# A helical minibinder against a mimivirus ribonuclease H

The target was a probable ribonuclease H from Acanthamoeba polyphaga mimivirus. Its site combined a largely polar patch, where a helix led into a strand, with a C-terminal loop of interspersed acidic and hydrophobic residues.

Target sequence: MLSLIVLLEKETLRFSQMVLAWGNGRVGASGGIGIHFPNGELQDISLEFDKGCCTNQRTELYAILYAIQYIDDNFDLNKCKVMIKTDSTYSVNSITKWAEGHSRNDWCKRTGEPIANREFIQEIYEYYQNFNIDFEWVEAHTGQTDSESIANAQADFLANSAAKRAARDKKICRPSSSGSKRNSREFYCEKSSKQVYNTPYRSKSRASINGFPIDDDFEIELVKRRSDN

Starting binder, 69 residues: MSDAERREEVRAKRFLLSELKDVLLAEYRRQKPAIQATFPDPEVADAIIAELKRQLQARALEFQRRILP

In silico complex, binder last:
């Protein structure tokens, strides 16, 4: 009786959705990310890396950030317990060990320069601070048949497949015709207007639970950010 | 306070906000059909429902500002 009551209170007060994912980034001639959900909470992702300088560290960090954003688009993170597994010791240490100190020093090294990969690390750390998200390192390339080794190999396969597709796409890419004025800047900044902060677009992704949409014509939006202070 | 303790406090407050969201949505789901039954003219019922949505949204945001400033 007592242990059941304690269990129900803990489960009710802590989360209603468990999400387990592997997130890996790989670089060959080009980069790719792979995200694997062994329990099937979401469909796997195999995506080419296109966020600037393509290094192992940036691709590994981006795999983690993309996984979190993908989960956030499909679940209410306030009610989730999320476990992200990766074979990147750099990514796990960057978030769980080093980011706290950097966040107190305006994301700069002791020499005053910004830390490497600040834009990815800072955003992942904000999720880590505000939501029930944890990170765990796993060994790469074990060749073993245990479930964690298989899940990591699947995420690795997805990342490598994406990197190979990206390399082929670059080989067929043509320069724009002469005189073309494609000031294809970025885009980055998408939606910097005030509305972007409160857009109802995220409400739609929260209406989905286990891939089964909730039939609801009204959703309440909560502000998840704190960084606009 | 340690970083782990700070994160746990924020996580608990965010979970509480999400529970409040569910309570407000349950109230909406209860009131919507009652409004539609009370006001057969769809234009009148829809206007009252739209105001209900605004009030529930505002209440949720006010509570969030209070506990997570």
């Amino acid at each position: 009786m007592l242990s059941l009551i304690v269990l129900l209170e803990k489960e009710t007060l802590r989360f209603s959705q468990m999400v387990l994912a592997w997130g890996n980034g790989r670089v060959g001639a080009s980069g790719g990310i792979g995200i694997h959900f062994p329990n099937g909470e979401l469909q796997d992702i195999s995506l080419e890396f296109d966020k600037g300088c393509c290094t192992n560290q940036r691709t590994e960090l981006y795999a983690i950030l993309y996984a979190i954003q993908y989960i956030d688009d499909n679940f209410d993170l306030n009610k989730c317990k999320v476990m992200i597994k990766t074979d990147s010791t750099y990514s796990v240490n960057s978030i769980t060990k080093w980011a706290e100190g950097h966040s107190r020093n305006d994301w700069c090294k002791r020499t005053g320069e910004p830390i490497a990969n600040r834009e990815f690390i800072q955003e992942i750390y904000e999720y880590y601070q505000n939501f029930n998200i944890d990170f765990e390192w796993v060994e790469a390339h074990t060749g073993q048949t245990d479930s964690e080794s298989i899940a990591n190999a699947q995420a690795d396969f997805l990342a490598n497949s994406a990197a190979k597709r990206a390399a082929r796409d670059k080989k067929i890419c043509r320069p724009s015709s002469s005189g073309s004025k494609r000031n294809s800047r970025e885009f980055y900044c998408e939606k910097s207007s005030k509305q972007v902060y409160n857009t109802p677009y995220r409400s739609k992704s929260r209406a989905s639970i286990n891939g089964f949409p909730i039939d609801d014509d009204f959703e309440i939006e909560l502000v998840k950010r704190r960084s606009d202070n | 306070m340690s970083d782990a303790e700070r994160r746990e406090e924020v996580r608990a407050k965010r979970f509480l906000l999400s529970e409040l969201k569910d309570v407000l949505l349950a109230e909406y789901r209860r009131q919507k059909p009652a409004i539609q039954a009370t006001f057969p003219d769809p234009e009148v019922a829809d206007a009252i429902i739209a105001e209900l949505k605004r009030q529930l949204q505002a209440r949720a945001l006010e509570f969030q500002r209070r506990i997570l400033p």

The binder's first helix ran from the patch at target Y128 to D134, past N78 and K79, to the loop around F218 and I220, which the second helix also met. All structures and effects came from computational prediction, and none was confirmed by experiment. Each step made replacements in the incumbent, the best binder so far, and was judged against it.

## Contacts on both helices

Step 1, D3A/L25Y, replaced an aspartate that hydrogen-bonded to target Q129 beside the like-charged E100, and a leucine resting on target F218 and I220. The pair was predicted to weaken binding and was dropped. No reliable pose emerged, so contacts could not explain the loss.

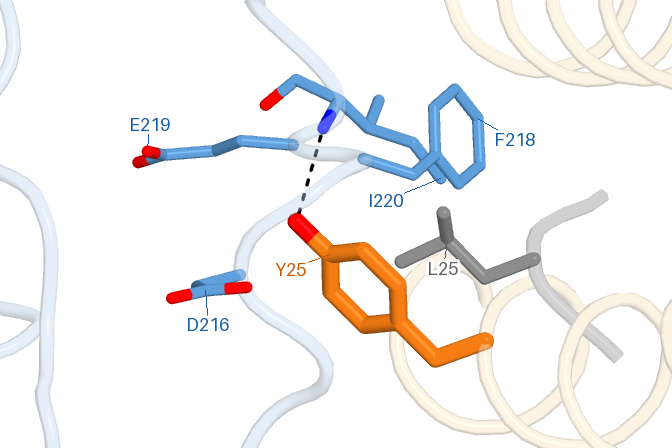
L25Y near target F218 and I220, with the old side chain gray, the new one orange and target residues blue. In every panel, a dashed line is a polar contact in that particular model; the text goes by what most predictions agree on, which may be fewer bonds.

In step 2, L61E/Q64Y altered the second helix, where L61 grazed target E221 and V223, and Q64 lay against L222 and V223, bonding to the latter's backbone. Predicted binding weakened, and the starting design stayed. The pose was uncertain, though losing glutamine's backbone bond may have contributed.

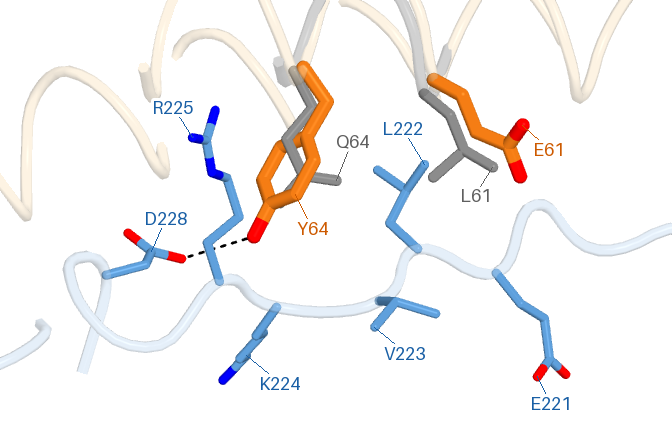
Q64Y and L61E near target E221, L222 and V223, with the old binder laid onto the new pose.

## The polar patch and the length of the first helix

Step 3 introduced D3P/R14N/F15R. Binder D3 sat beside target E100, binder R14 lay against target N78, N130 and F131, and binder F15 touched target L13, R14, F15 and K79. The set was predicted to strengthen binding and became the incumbent. P3 kept contact with target E100, N14 hydrogen-bonded to target N130's side chain and backbone, and R15 bonded to target N132. Relief of charge repulsion and the new bonds probably outweighed a lost salt bridge from E19 to target K79, but no replacement could be credited alone.

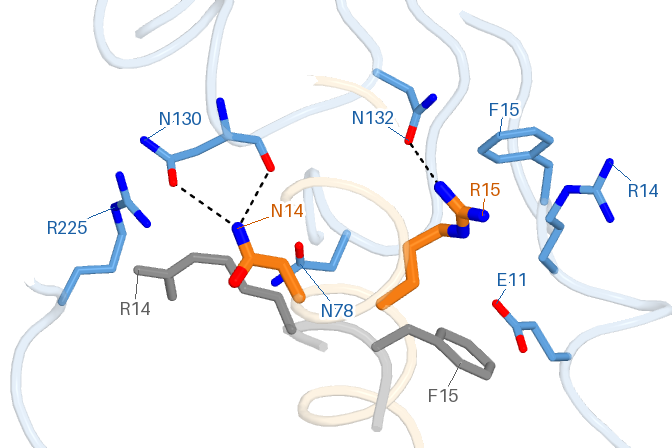
F15R and R14N near target F15, N78, N130 and N132.

L20E/Y28M, step 4, changed a leucine touching target L4 and a tyrosine that bonded to target D217 while leaning on F218. Binding was predicted to weaken greatly, and neither was kept. The binder could not be placed reliably. Charge at a hydrophobic contact and loss of the tyrosine hydroxyl were both plausible costs.

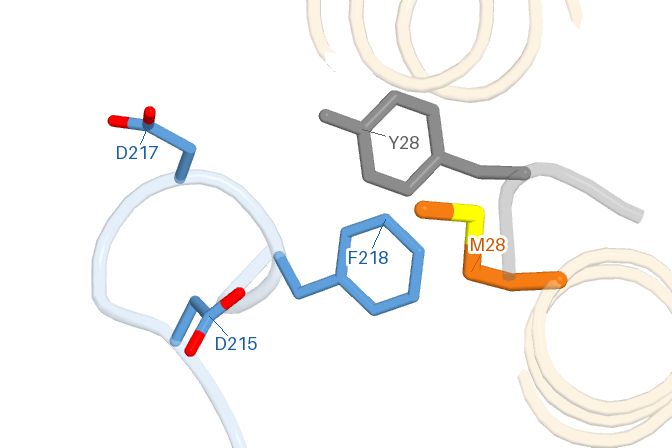
Y28M near target D215, D217 and F218.

Step 5 combined R7H/S18E/P69Q. R7 had hydrogen-bonded to target Y128 and Q129, S18 had bonded to target D76, and P69 had no consistent partner. A large weakening of binding was predicted, leaving the incumbent in place. No dependable pose resulted, but histidine may have lacked arginine's reach, and glutamate may have repelled D76.

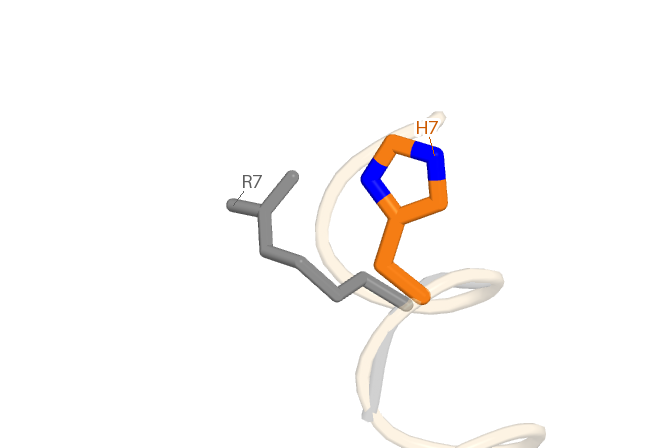
R7H, with the old binder laid onto the new pose.

In step 6, R15Y/L25E replaced the arginine bonded to target N132 and the leucine on target F218 and I220. Predicted binding was essentially unchanged, so the incumbent stayed. Y15 lay against target L8, L13, R14 and K79, while E25 bonded to the backbone of target I220. Binder L17 and K21 lost contact with target L222, suggesting that gains and losses cancelled.

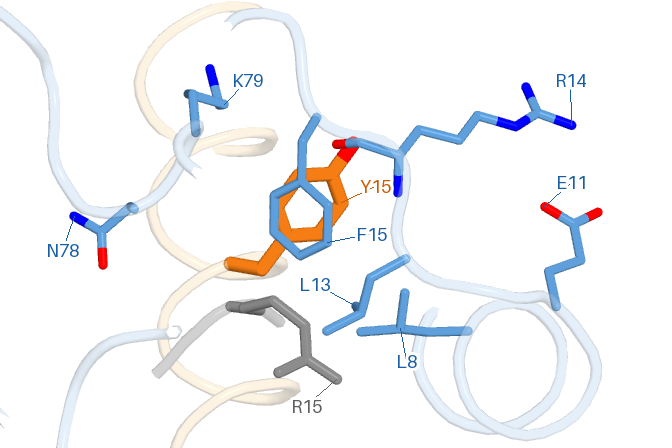
R15Y near target L8, L13, R14 and K79.

Step 7 was P3T/R11L. P3 touched target E100, while R11 bonded to the backbone of target Y128, F131 and I133 and formed a salt bridge with D134. The pair was predicted to weaken binding sharply and was discarded. T3 gained hydrogen bonds to target E100 and R104, and L11 preserved the packing against target N130 to N132 but none of arginine's polar bonds. That loss was the likely cause, since leucine could cover the surface but offered nothing to backbone carbonyls.

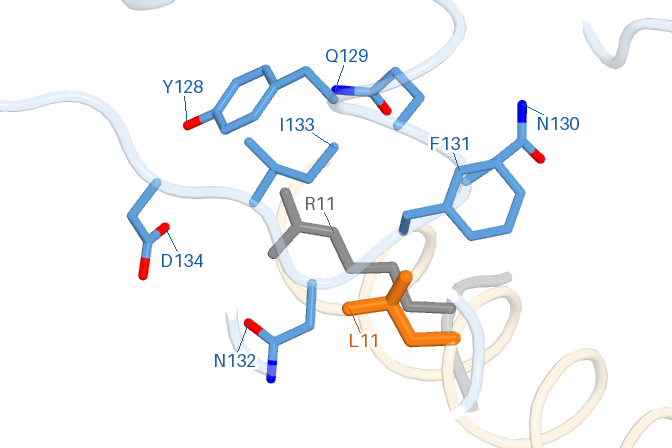
R11L near target Y128, F131, I133 and D134.

## The acidic and hydrophobic loop

S18N/L25R/Q64Y, step 8, changed the serine bonded to target D76, the leucine on target F218 and I220, and the glutamine bonded to target V223. Modelled binding weakened greatly, and the set was dropped. Without a trustworthy pose, the cause remained unresolved.

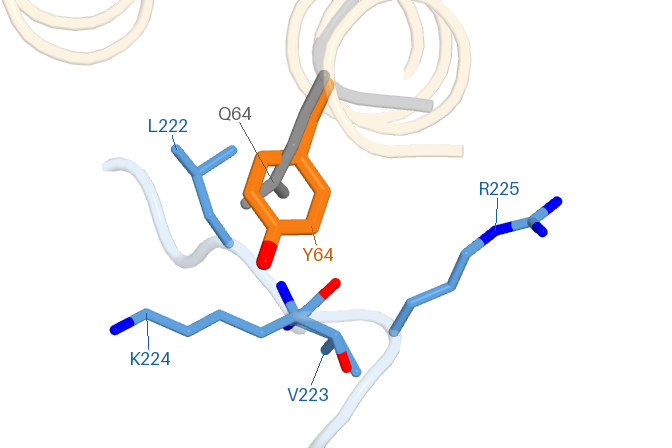
Q64Y near target L222 and V223, with the old binder laid onto the new pose.

Step 9 made P3A/K21M/L25Q, where P3 had touched target E100, K21 target I220 and L222, and L25 target F218 and I220. It was predicted to weaken binding slightly and was not retained. In a shifted pose, A3 only brushed E100, M21 kept L222 alone, and Q25 bonded to target D216 and the loop's backbone. Those bonds perhaps failed to repay the reduced hydrophobic packing and the loss of R11's salt bridge to target D134.

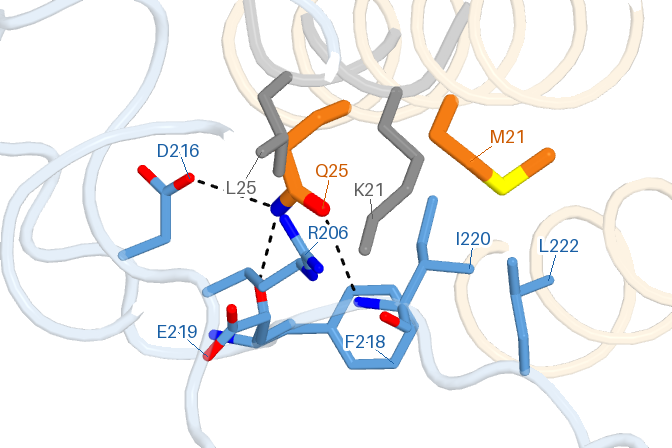
L25Q and K21M near target D216, F218, I220 and L222.

In step 10, K53W/F63M replaced a lysine that paired with target D217 and rested on F218, and a phenylalanine with no lasting target contact. Predicted binding stayed about level, and the incumbent remained. W53 lay against target F212, P213 and F218, and M63 reached target M1 and I5. The pose shifted and binder K21 and L25 left target I220, so one hydrophobic surface was apparently traded for another.

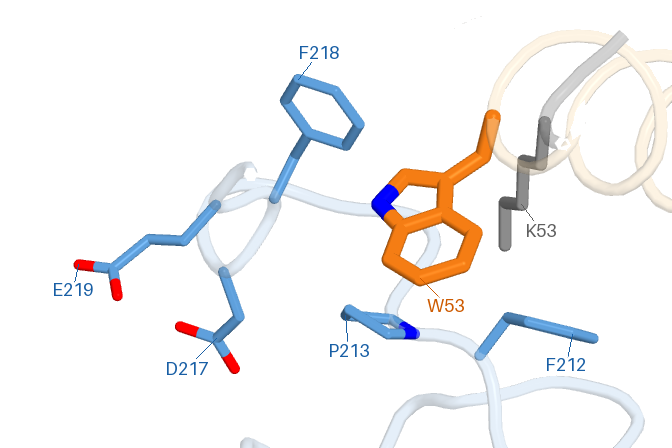
K53W near target F212, P213, D217 and F218.

Step 11 brought K32R/K53I/R59T. K32 had formed salt bridges with target D215 and D217, K53 had also paired with D217, and R59 had scarcely reached target M1. These replacements were predicted to weaken binding severely and were rejected. The pose was unresolved. Isoleucine may have given up lysine's charge pairing without the compensating surface that tryptophan supplied.

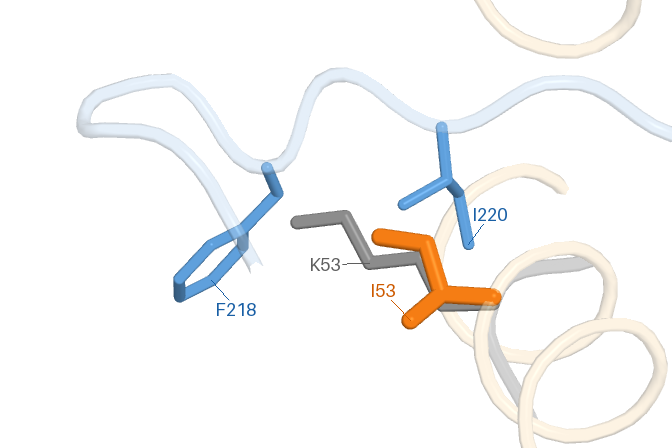
K53I near target F218 and I220, with the old binder laid onto the new pose.

V10R/L25Y, step 12, changed a valine against target N130 and the leucine on target F218 and I220. The pair was predicted to strengthen binding slightly and was carried forward. With the pose shifted, R10 bonded to N130 and the backbone of target R225, while Y25 spread over target I214 and F218 to I220, bonding to I220's backbone. Both longer side chains plausibly helped by adding polar bonds while preserving packing. L25Y had also appeared in step 1, so its company evidently mattered.

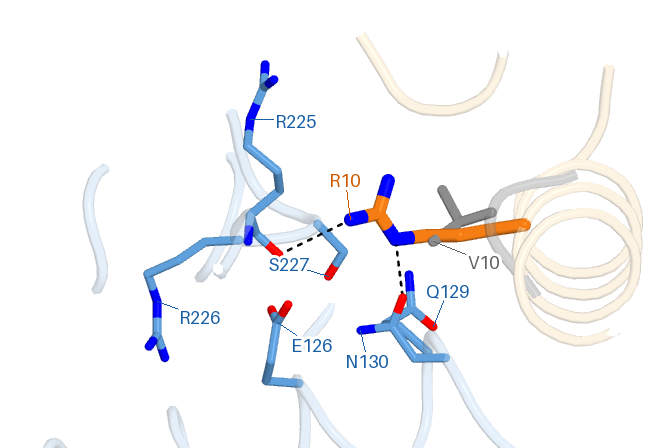
V10R near target N130, R225 and S227.

## The binding face of the first helix

Step 13, R15F/Q36E, restored phenylalanine where arginine now only skimmed target N78, and changed a glutamine with no regular partner. Binding was predicted to weaken, so the incumbent held. F15 settled against target L8, L13 and K79, and E36 made no steady contact. R10 lost its bonds to target N130 and R225, which may have cost more than the ring's packing returned.

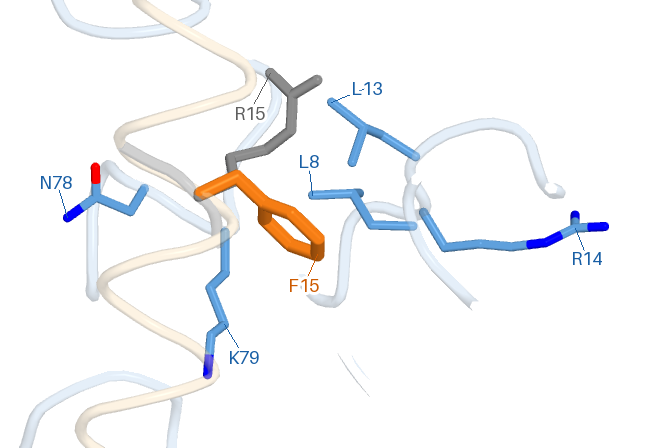
R15F near target L8, L13 and K79, with the old binder laid onto the new pose.

In step 14, R6E/R11H/N14S replaced the arginine paired with target E100, the arginine bonded to the backbone of target Y128, F131 and I133, and the asparagine bonded to target N130. Predicted binding weakened steeply, and none was kept. No credible pose was found, but shortening R11 was again a reasonable suspect, as was placing an acid near E100.

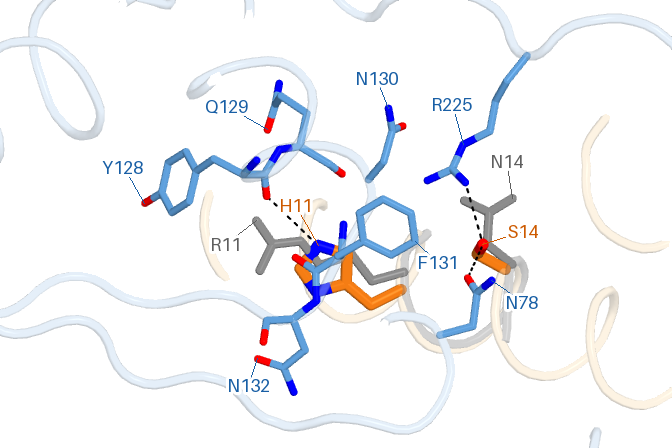
R11H and N14S near target Y128, N130 and F131, with the old binder laid onto the new pose.

Step 15 tried R7G/R29L/Q64Y. R7 lay on target Y128 and Q129, R29 touched target F212 and bonded to P213's backbone, and Q64 held target V223's backbone. The set was predicted to weaken binding greatly and was dropped. Placement was uncertain, though each replacement removed a hydrogen-bonding side chain, and glycine may also have loosened the helix.

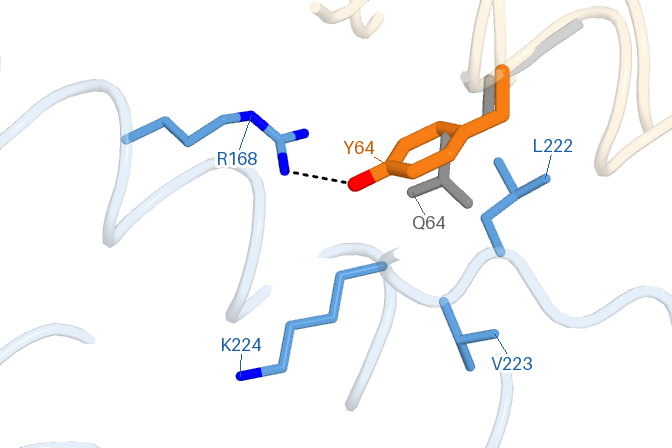
Q64Y near target L222, V223 and K224, with the old binder laid onto the new pose.

P3Y/R7W/R29V, step 16, changed the proline on target E100, the arginine on target Y128 and Q129, and the arginine at target F212 and P213. Computed binding was far weaker, and the incumbent stood. The pose was too doubtful to show a cause, although bulky rings may have crowded the start of the helix.

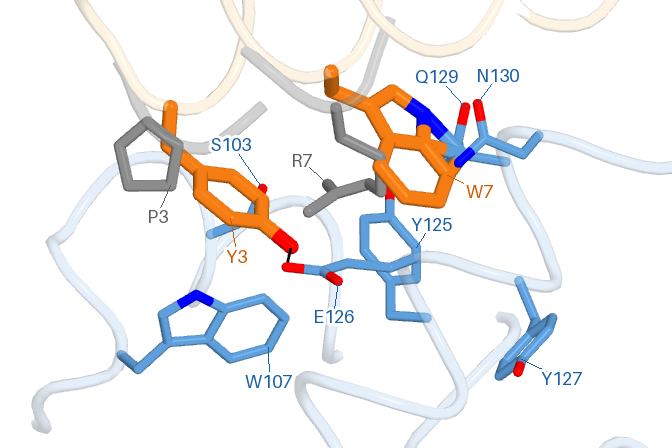
R7W and P3Y near target W107, Y125 and Q129, with the old binder laid onto the new pose.

Step 17 applied P3A/K21M to the proline touching target E100 and the lysine lying on target I220 and L222. The pair was predicted to strengthen binding and became the incumbent. Both new residues kept those partners, and binder A60 gained contact with I220, although R10 lost its bond to target R225. Methionine probably suited this hydrophobic surface by offering similar reach without a charge. The same pair had accompanied L25Q in step 9, suggesting that its benefit depended on the surrounding residues.

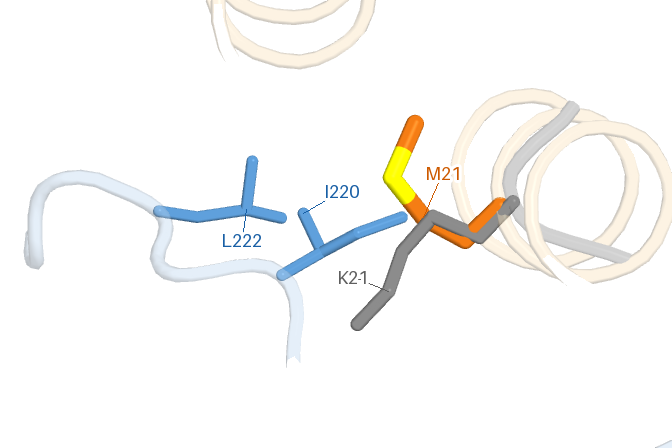
K21M near target I220 and L222, with the old binder laid onto the new pose.

## The whole interface

The best design came from step 17. It carried D3A/V10R/R14N/F15R/K21M/L25Y and was predicted to bind far more strongly than the start, with moderate confidence in the modelled interface.

Final binder: MSAAERREERRAKNRLLSELMDVLYAEYRRQKPAIQATFPDPEVADAIIAELKRQLQARALEFQRRILP

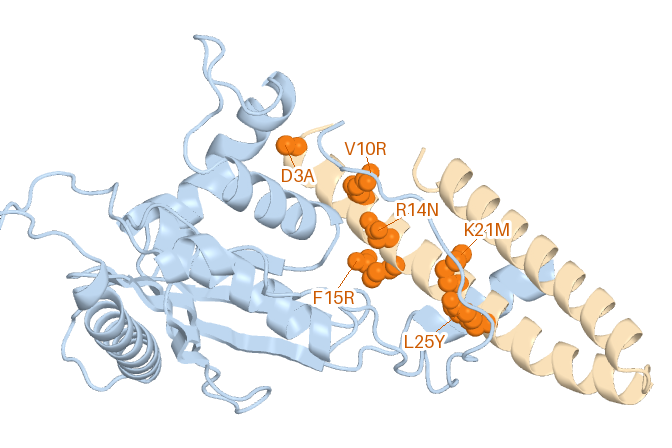
The final complex, with the target pale blue, the binder pale orange and side chains that differ from the start as orange spheres.

At the polar patch, the predictions favored hydrogen-bond donors: binder R11 against the target's backbone and D134, R10 and N14 at target N130, and R7 along target Y128 and Q129. Beside target E100 they favored a small, uncharged residue at binder position 3.

At the loop, they favored hydrophobic cover for target F218, I220 and L222 from binder M21, L24, Y25, L56, A60 and L61. Around it, binder Y28, K32 and K53 supplied a hydroxyl and positive charges for target D217, and Q64 offered an amide to target V223's backbone.

The predictions disfavored sets that replaced binder R7 or R11, put tyrosine at position 64, or added an acid at 18 or 20. Because every replacement came with others, these preferences remained inferences, as did the broader lesson that new contacts brought little when established ones were lost in exchange.